# Reshaping a nanobody against thioredoxin

The target was thioredoxin from Pseudomonadota.

Target sequence: MSDTTVPRFFEQFPMRRVRETVLDAVLAEPDDGLSILFLWGRDCPNCDIAKGALLLARERFQWSRVRWLHDNVYEDPAMATRFGLHGIPAFFVFCGTRKLGRITSWPSAEAFAQAIEGQLAALAPAQG

Starting nanobody (both chains numbered sequentially, with no antibody scheme): QVQLVESGGGLVQAGGSLRLSCAASGSISDALIVGWYRQAPGKQRELVAAILFGRITIYADSVKGRFTLSRDNAKNTVYLQMNSLKPEDTAVYYCNVLDDGDYWGQGTQVTVSS

This is the structural model for those sequences.
Amino acid sequence: MSDTTVPRFFEQFPMRRVRETVLDAVLAEPDDGLSILFLWGRDCPNCDIAKGALLLARERFQWSRVRWLHDNVYEDPAMATRFGLHGIPAFFVFCGTRKLGRITSWPSAEAFAQAIEGQLAALAPAQG
Amino acid sequence: QVQLVESGGGLVQAGGSLRLSCAASGSISDALIVGWYRQAPGKQRELVAAILFGRITIYADSVKGRFTLSRDNAKNTVYLQMNSLKPEDTAVYYCNVLDDGDYWGQGTQVTVSS
Repeated sequence: MSDTTVPRFFEQFPMRRVRETVLDAVLAEPDDGLSILFLWGRDCPNCDIAKGALLLARERFQWSRVRWLHDNVYEDPAMATRFGLHGIPAFFVFCGTRKLGRITSWPSAEAFAQAIEGQLAALAPAQG
Repeated sequence: QVQLVESGGGLVQAGGSLRLSCAASGSISDALIVGWYRQAPGKQRELVAAILFGRITIYADSVKGRFTLSRDNAKNTVYLQMNSLKPEDTAVYYCNVLDDGDYWGQGTQVTVSS
């Protein structure tokens, strides 16, 4: 088993590591918001662009009702197989165990944020 | 702890040039992000230019072709060359380094007169 060093990105943008074998259980945990699953791998320039964009605007992307999950698909090929990945990075958005959609290329930071904020606004309201 | 000191700001006529410098008190060669932001009065701070992961340079659309970001790792210094300046470039410019923490300079004023 190779020694996997967590990239320094995750020190500044914390996400929960989730392997495919436990993904269903993690998504089934009680949660009234969204989960975003970030799939990435080493030596991936497009993953670096996405990570950089997340860091540059990290205060906006750390929504209180969003749980960020991640997996390195080069270390967990079952995750890539599960989602039929033809490339990385990829972002999958869930409400509980229900997949709402995927983002397979980094759009602008504004477009990404608006897509997630739109889904958050469509959730069951925080009103009493 | 990294301290950042900006210099090179000032008053310039539209069409002119300025070069901003940011001297870091320690190494920035391994920083996740090194770059410049700006904030005009009454506006939100916005990204101007950044070097990501030491190798990917990006620019705000409003400055592409006019501004050039560079760095000298031996001197722990970041530069922003600003050409063809416009009044809308008037702002306080801040150096930013994201490494083991998020470090910001005190800012340097750039004022572009018409």

Everything said here about binding, structures and outcomes alike, comes from computed predictions rather than measurements.

## The CDR2 loop near the target's Lys51

The first design changed the binder's Phe53 to Met, and predicted affinity rose. In CDR2, the phenylalanine had rested against the target's Asp48, Lys51, Gly52 and Leu55. Methionine kept Asp48 and Lys51, gave up Gly52 and Leu55, and reached Phe9. The binder's Leu32 also met Phe9, and its Ile56 met Ile49, although its Asp30 lost a backbone hydrogen bond to Arg8. A flexible, greasy side chain may have let these neighbours settle more comfortably in this setting. This design became the incumbent, the best so far and the base for further changes.

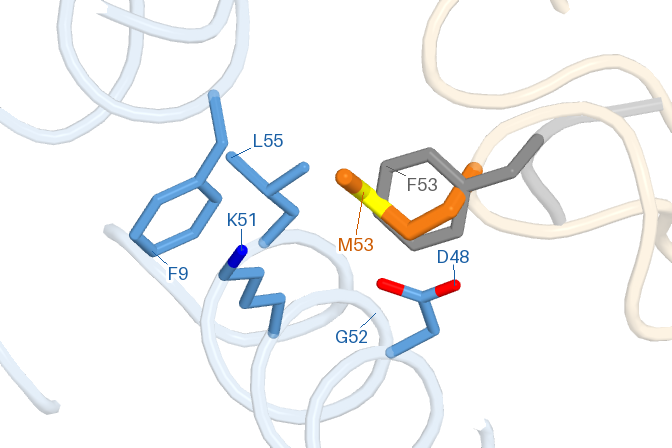
Phe53 to Met beside the target's Phe9, Asp48, Lys51, Gly52 and Leu55, with the old side chain gray, the new one orange and target residues blue. Dashes in these pictures mark polar contacts in a single prediction; only those that persist from model to model count as bonds in the text.

## CDR1 and CDR3 at the target's arginines

Changing the binder's Asp30 to Asn, in CDR1, left predicted affinity about the same. The aspartate had only grazed the target's Arg8, whereas asparagine made a backbone hydrogen bond with it. Recovering that bond while removing a negative charge brought no clear benefit, and the incumbent stayed.

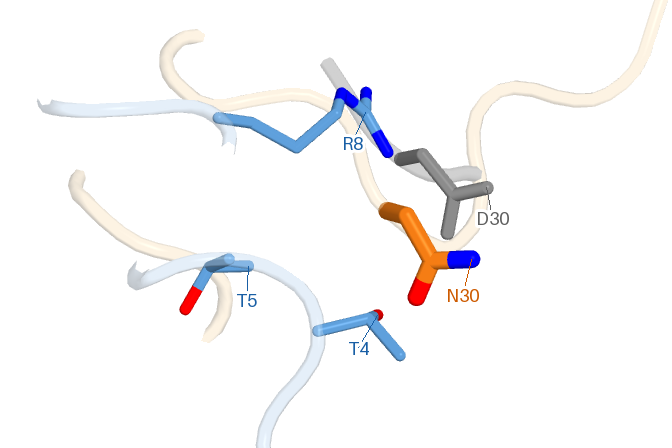
Asp30 to Asn near the target's Thr4, Thr5 and Arg8.

Next came Asp102 to Gln in the binder's CDR3, and predicted affinity again held level. Aspartate had formed a salt bridge with the target's Arg58, which the neutral glutamine hardly reached. Elsewhere, the binder's Asp30 regained its bond to Arg8, and its Ile56 left Ile49. The salt bridge seemed dispensable, as exposed charge pairs often are when water competes for both partners. The change was not kept.

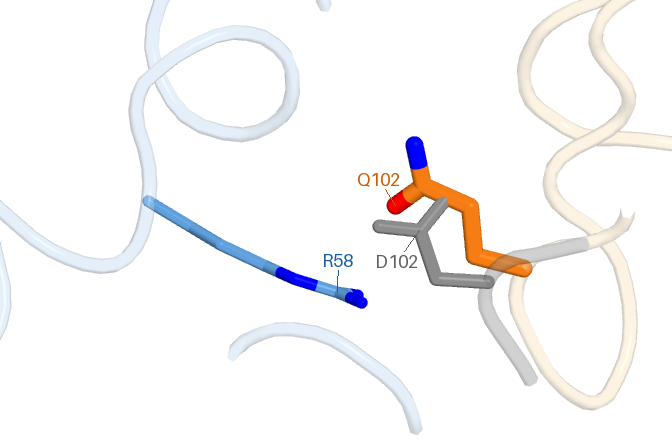
Asp102 to Gln beside the target's Arg58.

## The helical face from Pro45 to Leu56

With the binder's Leu52 to Glu and Leu98 to Trp together, predicted affinity fell sharply. Leu52, in CDR2, had lain against the target's Gly52 and Leu56, and Leu98, in CDR3, against Leu55 and Arg58. The variant could not be placed reliably on the target, so there were no new contacts to read. A charge on a nonpolar patch or an oversized ring could each have been responsible. Both changes were dropped.

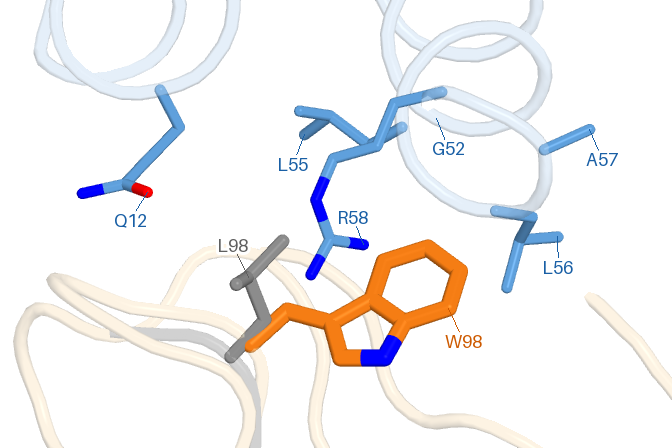
Leu98 to Trp, with the variant laid onto the earlier design's pose, near the target's Gln12, Leu55, Leu56 and Arg58.

The binder's Ile56 to Thr, in CDR2, was expected to enhance affinity. Isoleucine had touched the target's Ile49. Threonine instead sat against Pro45 and Asp48 and formed a hydrogen bond to Asp48. It branches as isoleucine does but carries a hydroxyl, which plausibly suited a spot where a proline ring adjoins a carboxylate.

The effects spread across the interface. The binder's Arg55 gained a salt bridge with the target's Asp3, its Asp30 recovered the bond to Arg8, and its Leu52 traded Leu56 for Ile49. The binder's Leu98 and Asp102 both let go of Arg58. This design, carrying Met53 and Thr56, became the incumbent.

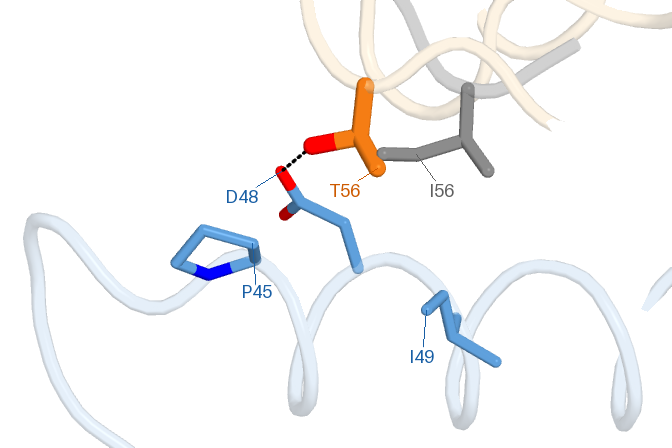
Ile56 to Thr beside the target's Pro45, Asp48 and Ile49.

Changing the binder's Leu52 to Phe on its own sent predicted affinity steeply down. Leucine had fitted against the target's Ile49 and Gly52, but with phenylalanine no trustworthy arrangement emerged. Glycine lets a partner come very close to a helix, and a rigid ring may have been too bulky for that approach. Leucine stayed.

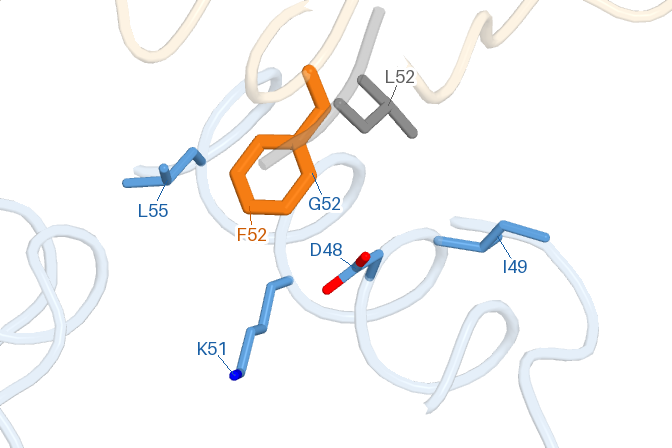
Leu52 to Phe near the target's Asp48, Ile49, Lys51, Gly52 and Leu55.

Another design paired the binder's Leu52 to Phe with Asp100 to Lys, and was expected to reduce affinity greatly. Here the ring found a place against the target's Asp48, Lys51 and Gly52, leaving Ile49. The binder's Met53 lost Asp48 and Lys51, as though its neighbour had crowded it out, and new framework contacts with the target's Leu56 did not compensate. Position 100, in CDR3, barely brushed the target with either residue. The earlier single change pointed to Phe52 as the likelier cause, and neither change was kept.

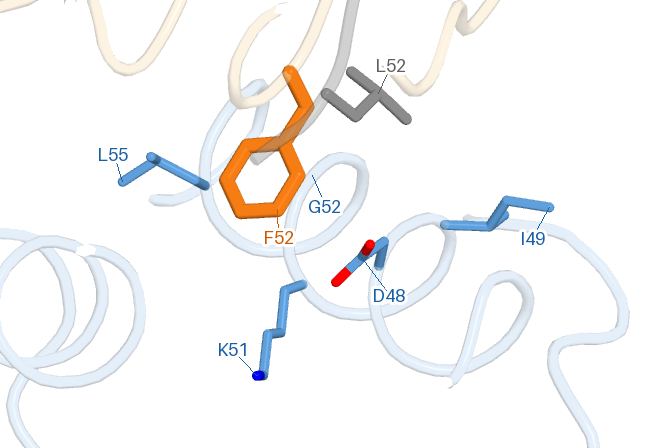
Leu52 to Phe, in the design also carrying Lys100, near the target's Asp48, Ile49, Lys51, Gly52 and Leu55.

Predicted affinity fell when the binder's Met53 to Phe was combined with Thr56 to Val. Phenylalanine covered more than methionine had, adding the target's Phe9, Gly52 and Leu55 to Asp48 and Lys51. Valine kept Pro45 and Asp48 and added Ile49, but with a methyl in place of the hydroxyl it could not hydrogen-bond to Asp48. The binder's Arg55 also stopped packing against Asp48, and its Ile58 left Ile49. The missing hydrogen bond was a plausible cause, though this pair could not establish it. The incumbent stood.

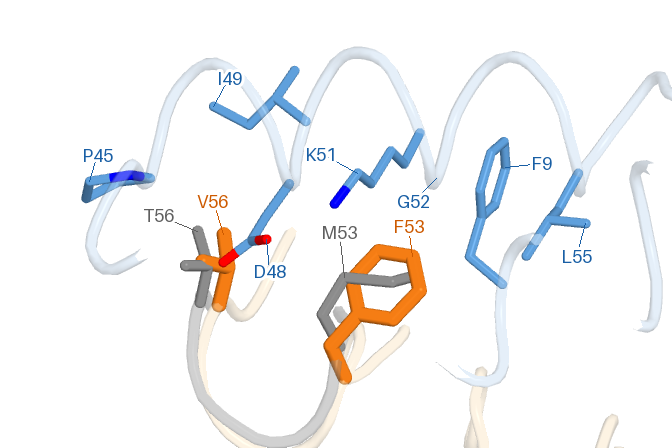
Met53 to Phe and Thr56 to Val among the target's Phe9, Pro45, Asp48, Ile49, Lys51, Gly52 and Leu55.

The binder's Ile33 to Trp and Leu98 to Lys together produced a large fall in predicted affinity. Ile33, in CDR1, had covered the target's Leu55 and Leu56, while tryptophan met only Gly52. At position 98, lysine touched Leu56 where leucine had touched Leu55. The binder's Leu52 also lost Gly52, and its Asp30 lost the bond to Arg8. Compact aliphatic side chains probably matched the target's two leucines better than a broad ring and a charged chain did. Both changes were discarded.

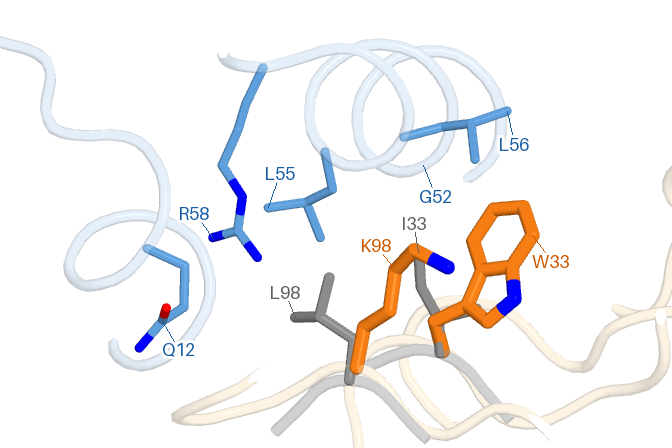
Ile33 to Trp and Leu98 to Lys near the target's Gly52, Leu55, Leu56 and Arg58.

Changing the binder's Met53 to Thr and Gly54 to Thr was expected to reduce affinity severely. Methionine had lain on the target's Asp48 and Lys51, while glycine had no steady contact. In the variant the nanobody shifted, leaving both threonines just skimming the target's Met1. The binder's Leu32 and Leu52 lost their packing, and its framework residues Tyr37 and Arg45 made polar contacts around the target's Leu56, Arg58 and Glu59. Threonine may have been too short at 53, or the loop may have needed glycine's flexibility at 54. The incumbent was retained.

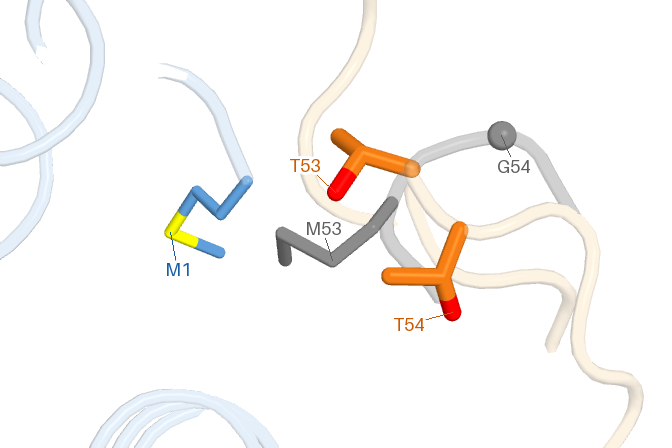
Met53 to Thr and Gly54 to Thr near the target's Met1, with the old binder laid onto the new pose.

## CDR1 at Arg8 and CDR3 near Leu56

Predicted affinity rose with the binder's Asp30 to Phe and Asp102 to Arg. Phenylalanine preserved the backbone hydrogen bond to the target's Arg8 and also packed against that residue, as aromatic rings often do with arginine. Position 102 went from a glancing contact with Arg58 to one with Leu56. The gain came even though the binder's Ile33 left Leu55, its Leu52 left Gly52, and its Arg55 drew near the like-charged Lys51. The new ring offered the more visible explanation, but neither change was tested alone. Both joined Met53 and Thr56 in the new incumbent.

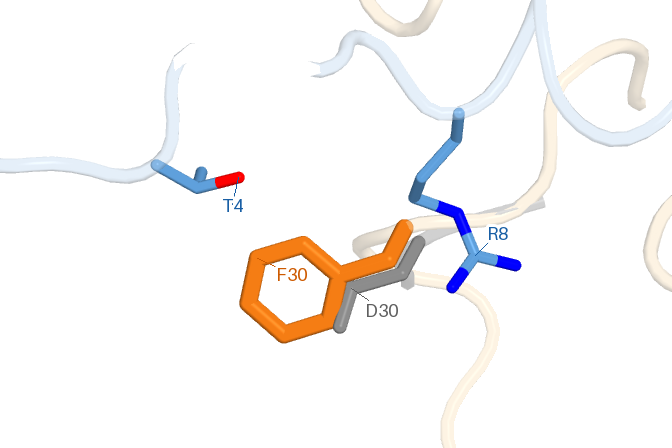
Asp30 to Phe beside the target's Thr4 and Arg8.

## CDR2 between Phe9 and Asp48

The binder's Met53 to Phe, together with Asp100 to Asn, was expected to enhance affinity. Methionine had touched the target's Phe9, Asp48 and Lys51. The ring kept these and added Thr5, Gly52 and Leu55, spanning two helical stretches. Asn100, like the aspartate before it, only grazed Gln12. The binder's Arg102 gained a hydrogen bond to the backbone of Leu56 and its Arg55 moved clear of Lys51, while its Leu32 lost Phe9 and Gln12.

Methionine had outranked phenylalanine in the starting sequence, so the preference at 53 may have depended on the surrounding residues, or Asn100 may have contributed indirectly. Both changes were carried forward as the incumbent.

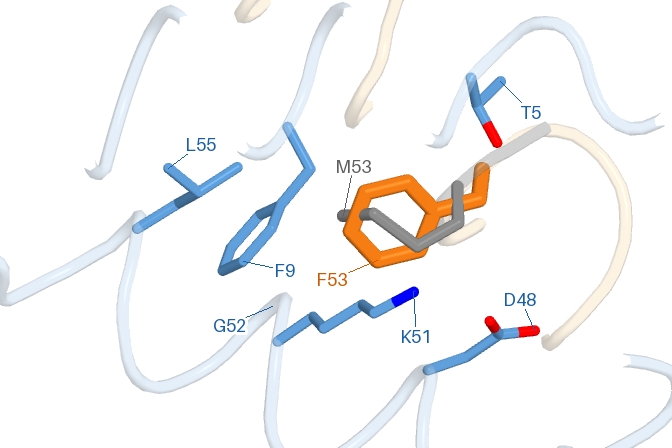
Met53 to Phe among the target's Thr5, Phe9, Asp48, Lys51, Gly52 and Leu55.

A steep fall in predicted affinity followed the binder's Phe53 to Trp and Leu98 to Asn. The incumbent's broad contact at 53 and its leucine against the target's Leu55 gave way to a complex that could not be modelled with confidence. Tryptophan may have overfilled its site, or the short, polar asparagine may have left Leu55 uncovered. Neither change was adopted.

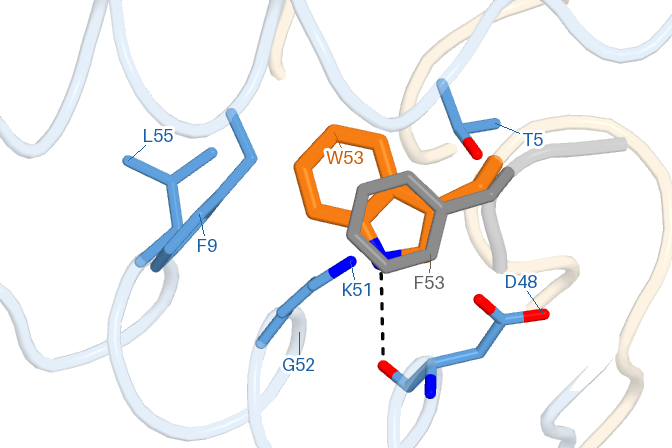
Phe53 to Trp near the target's Thr5, Phe9, Asp48, Lys51, Gly52 and Leu55.

The binder's Phe30 to Asp and Thr56 to Ile, both returns to starting residues, were expected to reduce affinity greatly. Aspartate kept the backbone bond to the target's Arg8. Isoleucine touched Pro45, Asp48 and Ile49 but, like valine before it, lacked the hydrogen bond to Asp48. The binder's Ile33, Leu52 and Phe53 also lost Gly52, Ile49 and Phe9, respectively. The result fitted a role for the hydroxyl at 56 without separating it from position 30. The incumbent stayed.

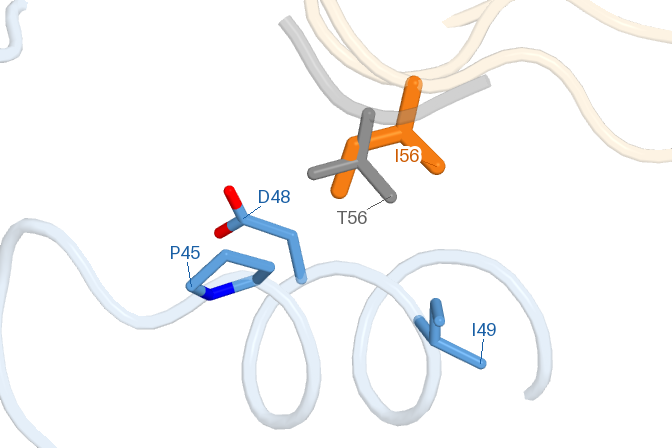
Thr56 to Ile beside the target's Pro45, Asp48 and Ile49.

With the binder's Phe53 to Ile alone, predicted affinity fell sharply. Isoleucine held on to the target's Asp48 and Lys51 but lost Thr5, Phe9, Gly52 and Leu55. The binder's Leu32 regained Phe9 and Gln12, and its Asn100 hydrogen-bonded to Arg8, without making up the difference. Being hydrophobic was apparently not enough: isoleucine branches close to the backbone and lacks the reach of phenylalanine or methionine. The change was rejected.

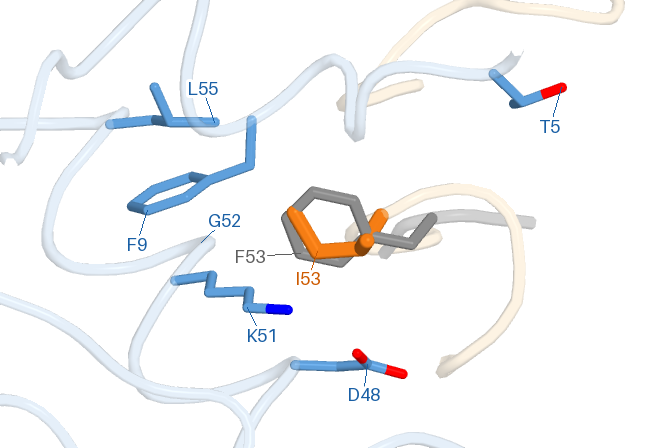
Phe53 to Ile among the target's Thr5, Phe9, Asp48, Lys51, Gly52 and Leu55.

## The whole interface

The best design overall carried Asp30 to Phe, Ile56 to Thr, Asp100 to Asn and Asp102 to Arg, with position 53 back at its original phenylalanine. Its predicted affinity was far above that of the starting nanobody, and its interface was modelled with confidence.

Final sequence: QVQLVESGGGLVQAGGSLRLSCAASGSISFALIVGWYRQAPGKQRELVAAILFGRTTIYADSVKGRFTLSRDNAKNTVYLQMNSLKPEDTAVYYCNVLDNGRYWGQGTQVTVSS

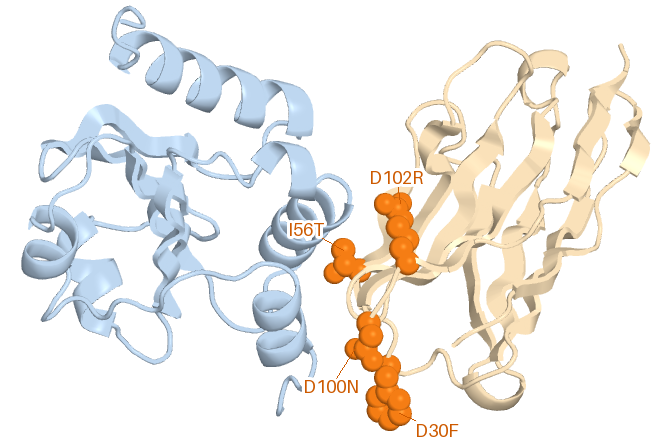
The final complex, with the target pale blue, the binder pale orange and the side chains that differ from the start as orange spheres.

Against this target, the predictions favored an interface led by CDR2. The binder's position 53 called for a hydrophobic side chain with reach, phenylalanine in the final setting, stretching from the target's Thr5 and Phe9 to Lys51 and Leu55. Position 56 favored threonine, with its hydroxyl bonded to Asp48, and position 52 favored leucine against Asp48 and Ile49. The binder's Arg55 paired with the target's Asp3 and Asp48, and its Ile58 covered Ile49, though neither was varied.

Around that core, the favored design kept the binder's aliphatic Ile33 and Leu98 on the target's Gly52, Leu55 and Leu56, and met Arg8 with the binder's Phe30, Leu32 and Asp99. Phe30, Asn100 and Arg102 earned their places only in pairs, and a salt bridge to the target's Arg58 appeared unnecessary.

The predictions argued most directly against phenylalanine at the binder's position 52 and isoleucine at 53. On the weaker evidence of paired changes, they also disfavored removing the hydroxyl at 56, glutamate at 52, tryptophan at 33 or 53, threonines at 53 and 54, and bulky, charged or polar replacements for Leu98.